# Designing a minibinder against DacJ

The target is DacJ from Actinomycetes.

Target sequence: MTAGQLHLDVPEPPGSWVDEATFRAVMGALPSGVTVVTTLDPDGRPVGLTCSAACSVSQRPPLLLVCLNDRSRVLDAILRRGQFIVNVLRDRREATSAVFASRAEDRFAAVPWQPGRRTGVPWLLADTVAHAECEVAGTLHAGDHVIVVGGIVAGDAHPDRVGPLMYWRQRYGGWPVTDDAREIALTLAAEG

Starting binder sequence: MTFNEFWNTPEGKKLAKEYLEAFREAVASGEVDIDYPDGEQIDPDSPVVKAFDKLYKAFKEANQ

All structures and outcomes here are computed predictions; none is measured.

## 1. D35N

Q: Does the binder mutation D35N sacrifice binding strength?

A: No, predicted strength improves. This loop aspartate hydrogen-bonds to target S52 through both backbone and side chain, while asparagine makes a backbone-to-backbone bond. Binder F3 also gains packing on target A110. The site may prefer a neutral side chain. This mutant becomes the running best.

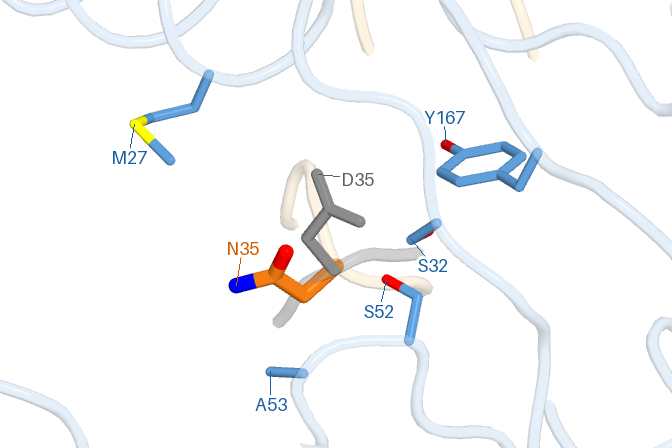
D35N near target S52 and A53, with the old side chain gray, the new one orange and target residues blue. Throughout, dashed lines are the polar contacts of just the one model drawn; the text follows the consensus of the predictions, so the two can differ.

## 2. P37F+V49N

Q: How does P37F+V49N alter recognition of the target?

A: Predicted recognition improves. In the loop, proline rests only on target A101, whereas phenylalanine also reaches T50, S52 and Y167. Binder position 49, in helix 3, contacts target R103 either way. The ring's wider coverage is a plausible cause, though neither mutation is tested alone. Both are carried forward.

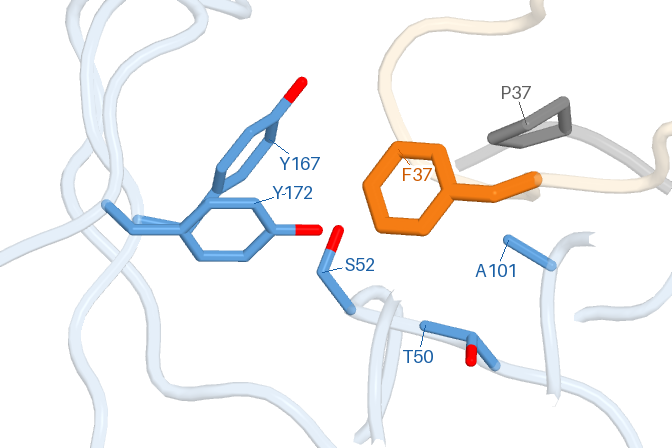
P37F among target T50, S52, A101 and Y167.

## 3. Y36F

Q: Is Y36F tolerated without loss of affinity?

A: Yes, modelled affinity is about the same. The loop tyrosine lies against target L49, L68, N69 and S72, hydrogen-bonding to S72. Phenylalanine lacks the hydroxyl and only grazes target T50, C67 and H145, suggesting that tyrosine's contacts bring little net benefit. The running best is unchanged.

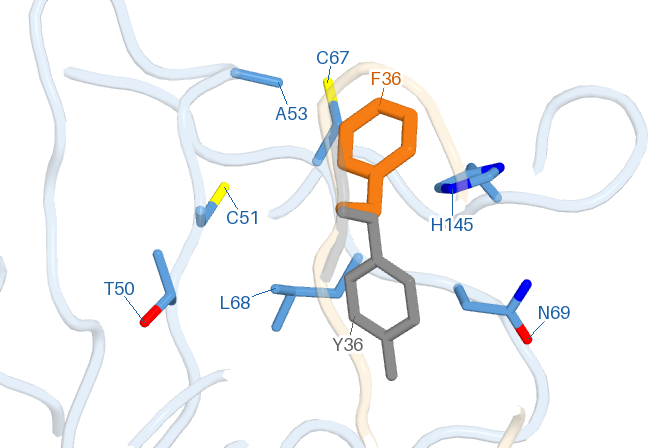
Y36F near target T50, C67, L68, N69 and H145.

## 4. F59M

Q: Does F59M weaken or strengthen binding?

A: It greatly weakens predicted binding. Both side chains reach target A110 from helix 3, but binder F3 loses its packing on target A95 and its backbone bond to A110, and binder F23 leaves target Y167. The rigid ring may brace the binder's helices better than flexible methionine. F59 stays.

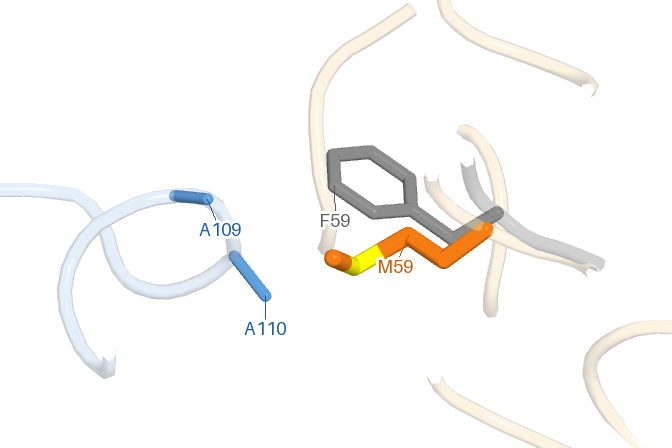
F59M beside target A109 and A110, with the old binder overlaid on the new pose.

## 5. W7Y+S29P

Q: Does W7Y+S29P sacrifice binding strength?

A: Yes, predicted strength falls sharply. In helix 1, tryptophan covers target E94, A95 and A98; the smaller tyrosine misses A98. Binder position 29 only brushes target R24 either way, but proline could distort helix 2. Either mutation may be responsible, and neither is kept.

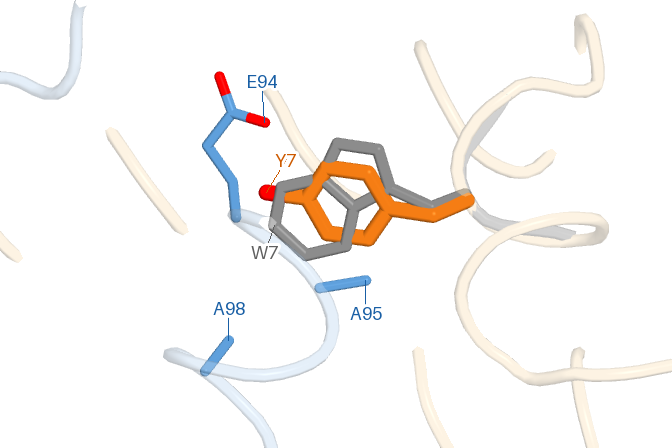
W7Y beside target E94, A95 and A98.

## 6. Y36D

Q: How does Y36D alter recognition of the target?

A: Recognition improves in the model. Aspartate keeps the loop's contacts with target L49, L68 and N69, and trades the S72 hydrogen bond for bonds to H145 and the N69 backbone. Since phenylalanine makes little difference, this site seems to reward a short hydrogen-bond acceptor over aromatic bulk. Y36D joins the running best.

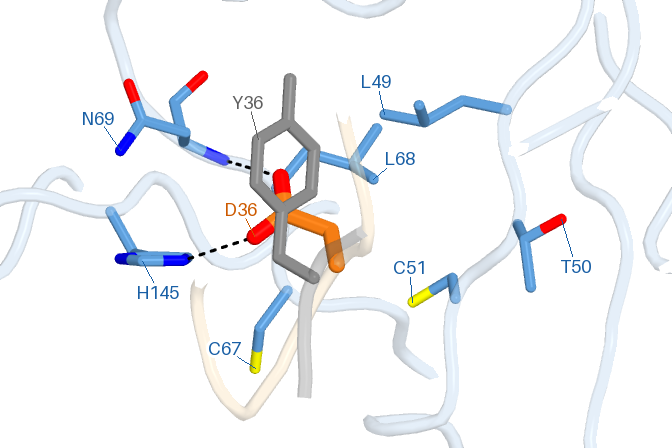
Y36D among target L49, L68, N69 and H145.

## 7. N49E

Q: Is N49E tolerated without loss of affinity?

A: Yes, predicted affinity holds steady. Both residues lean on target R103 from helix 3. Glutamate offers a complementary charge but forms no salt bridge in the model, which may explain the lack of gain. The running best keeps N49.

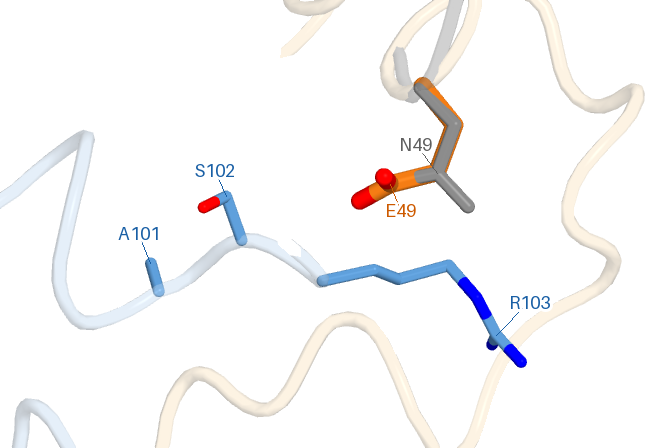
N49E near target S102 and R103.

## 8. F52R

Q: Does F52R weaken or strengthen binding?

A: It weakens computed binding. The helix 3 phenylalanine covers target A98, V99 and S102. Arginine keeps S102 and bonds to the target's A101 backbone, but leaves A98 and V99, and binder N35 and D36 lose some contacts. A long, charged side chain probably suits this largely nonpolar patch poorly. F52 stays.

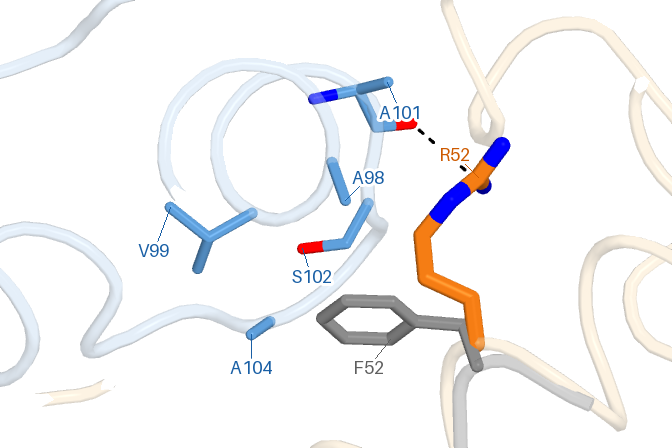
F52R near target A98, V99, A101 and S102.

## 9. F3I

Q: Does F3I sacrifice binding strength?

A: No, predicted strength is preserved. Like phenylalanine, isoleucine in helix 1 sits against target A95, V99 and A110 and bonds backbone to backbone with A110. A hydrophobic side chain appears sufficient, with or without a ring. The running best retains F3.

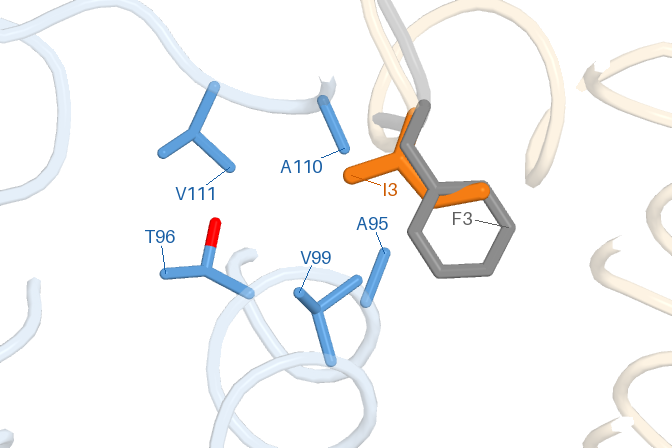
F3I among target A95, V99 and A110.

## 10. F52L

Q: How does F52L alter recognition of the target?

A: Modelled recognition is essentially unchanged. Leucine still meets target A98 and S102 but no longer reaches V99, so that contact looks dispensable. Unlike arginine, it keeps the position nonpolar. The mutation is not adopted.

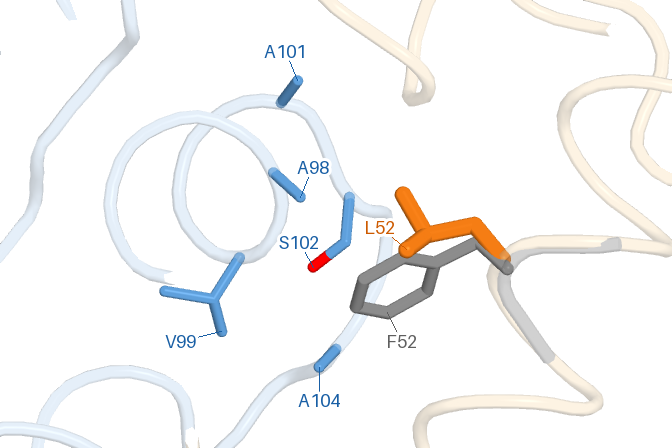
F52L near target A98, V99 and S102.

## 11. N4Y+D38V

Q: Is N4Y+D38V tolerated without loss of affinity?

A: No, predicted affinity drops. In helix 1, tyrosine adds a hydrogen bond to target R93, which asparagine only rests against. In the loop, valine loosens aspartate's contact with target L49, and binder E40 loses its salt bridge to target R73. The loop's losses may outweigh the new bond, but the effects cannot be separated. Both mutations are dropped.

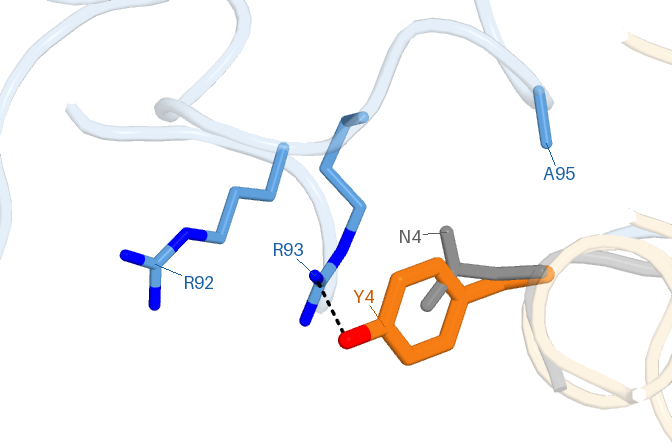
N4Y beside target R92, R93 and A95.

## 12. F52A

Q: Does F52A weaken or strengthen binding?

A: Neither; predicted binding is steady. Alanine gives up the ring's packing on target A98 and V99 and just skims S102. Bulk seems unnecessary here, so arginine's penalty probably comes from what it introduces. The running best keeps F52.

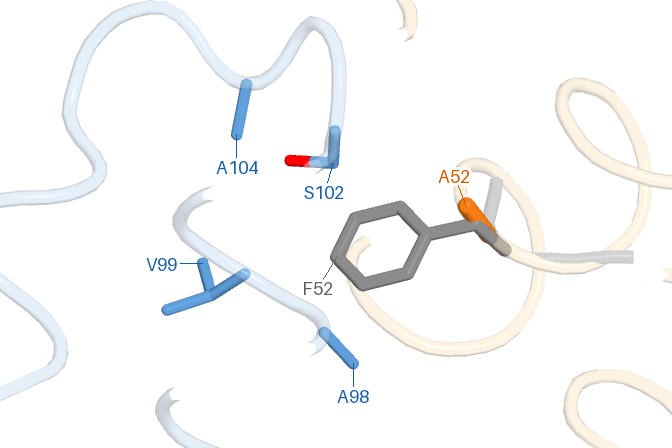
F52A near target A98, V99 and S102.

## 13. G30I+F52I

Q: Does G30I+F52I sacrifice binding strength?

A: Yes, the predicted loss is large. Loop G30 scarcely reaches target R24; isoleucine contacts both it and target E20, but binder S29 loses its backbone bond to that arginine. Binder I52 keeps target A98 and S102 and loses V99, just as the tolerated leucine does. That casts suspicion on losing glycine's flexibility, although G30I is not tested alone. Neither is kept.

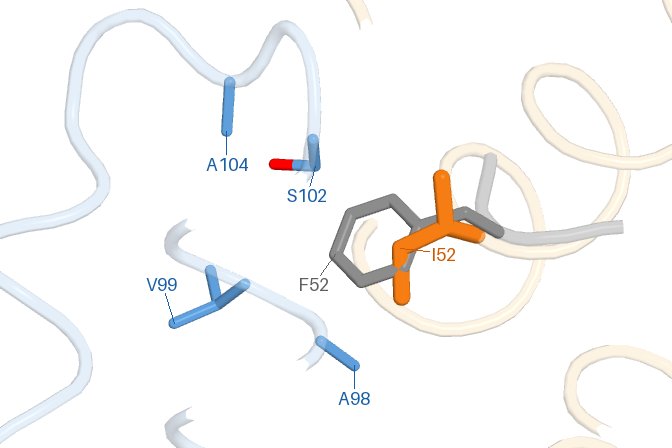
F52I near target A98, V99 and S102.

## 14. D36L+F37Y

Q: How does D36L+F37Y alter recognition of the target?

A: Predicted recognition worsens. Leucine cannot make aspartate's hydrogen bonds to target N69 and H145, and settles instead against target V34, T50, S52, Y167 and Y172. Binder Y37 keeps target A101 but loses phenylalanine's contacts with T50 and Y167, including the T50 backbone bond. The pair appears to reseat the loop less favorably and is discarded.

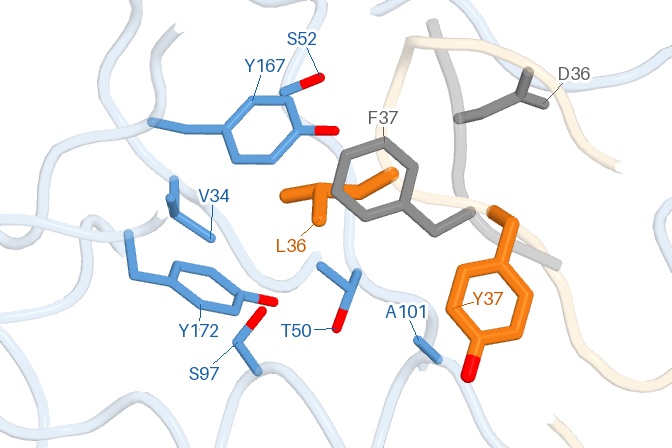
D36L+F37Y near target T50, S52, A101 and Y167, with the old binder overlaid on the new pose.

## 15. W7I+P44K

Q: Is W7I+P44K tolerated without loss of affinity?

A: No, computed affinity declines. Isoleucine retains target A95 but loses tryptophan's reach to E94 and A98. Binder loop position 44 contacts target R103 as either proline or lysine. Reduced coverage by helix 1 is a plausible cause, though removing proline could also loosen the loop. Neither is carried forward.

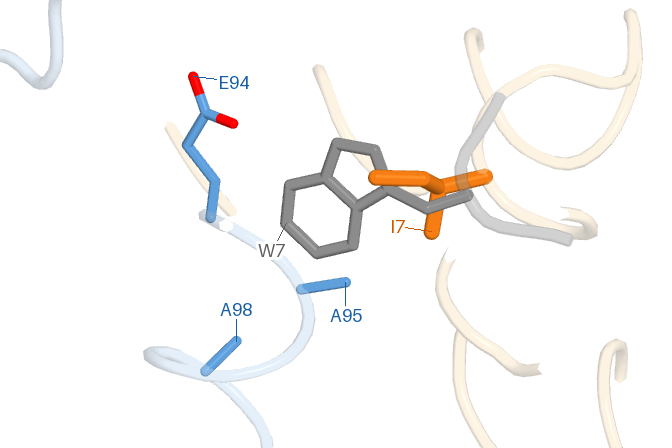
W7I beside target E94, A95 and A98.

## 16. I34Q

Q: Does I34Q weaken or strengthen binding?

A: It strengthens predicted binding. Glutamine keeps the loop's backbone bond to target S52 but gives up isoleucine's packing on target R24 and M27. Elsewhere, binder N4 and A28 gain contacts with target A95 and Q170, respectively, while binder N35 and D36 lose some. These exchanges do not clearly explain the gain. I34Q joins the running best.

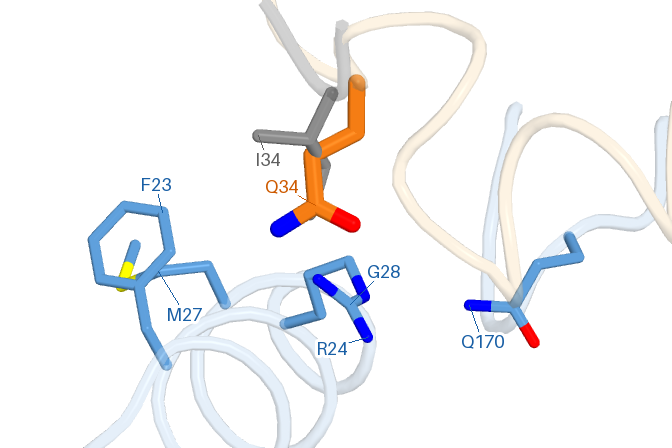
I34Q near target R24, M27 and Q170.

## 17. Y56H

Q: Does Y56H sacrifice binding strength?

A: No, modelled strength is preserved. In helix 3, histidine keeps tyrosine's hydrogen bond to target D106 and its contact with A104, while losing V99 and A110. The retained interactions may be enough. The running best keeps Y56.

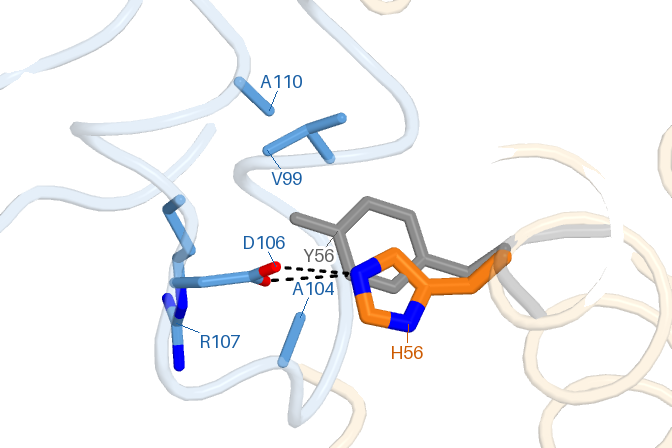
Y56H among target V99, A104, D106 and A110.

## What DacJ wants from a binder

The best design is mutant 16, carrying I34Q+D35N+Y36D+P37F+V49N, and its predicted binding is far better than the starting binder's.

Final sequence: MTFNEFWNTPEGKKLAKEYLEAFREAVASGEVDQNDFDGEQIDPDSPVNKAFDKLYKAFKEANQ

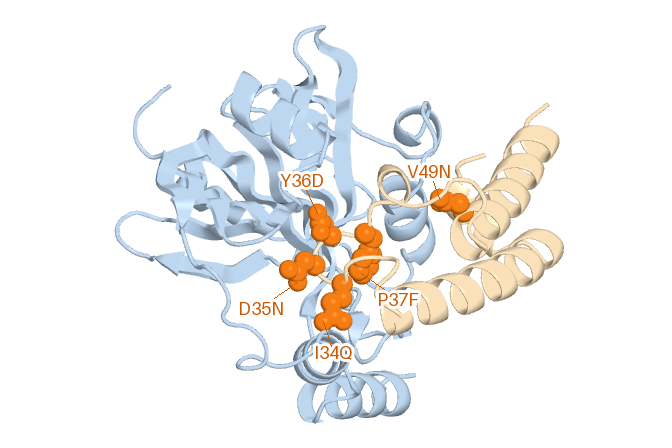
The final complex, with the target pale blue, the binder pale orange and side chains that differ from the start as orange spheres.

Every improvement includes a mutation in binder loop positions 34 to 37, whose backbone bonds to target T50, S52 and A53. The predictions favor neutral amides at 34 and 35, and aspartate at 36 to bond with target N69 and H145. They also favor phenylalanine at 37, against target T50, A101 and Y167, though it is introduced together with V49N. Nearby, binder E40 pairs with target R73 and R107, but its contribution is untested.

On the binder's helices, the predictions favor keeping F59 against target A110 and, less certainly, W7 across target E94, A95 and A98. They accept phenylalanine or isoleucine at binder position 3, asparagine or glutamate at 49, phenylalanine, leucine or alanine at 52, and tyrosine or histidine at 56.

They argue against methionine at 59 and arginine at 52. The pairs N4Y+D38V, D36L+F37Y and W7I+P44K are also disfavored, and W7Y+S29P and G30I+F52I strongly so, hinting that the binder's broad tryptophan contact and loop geometry are worth preserving.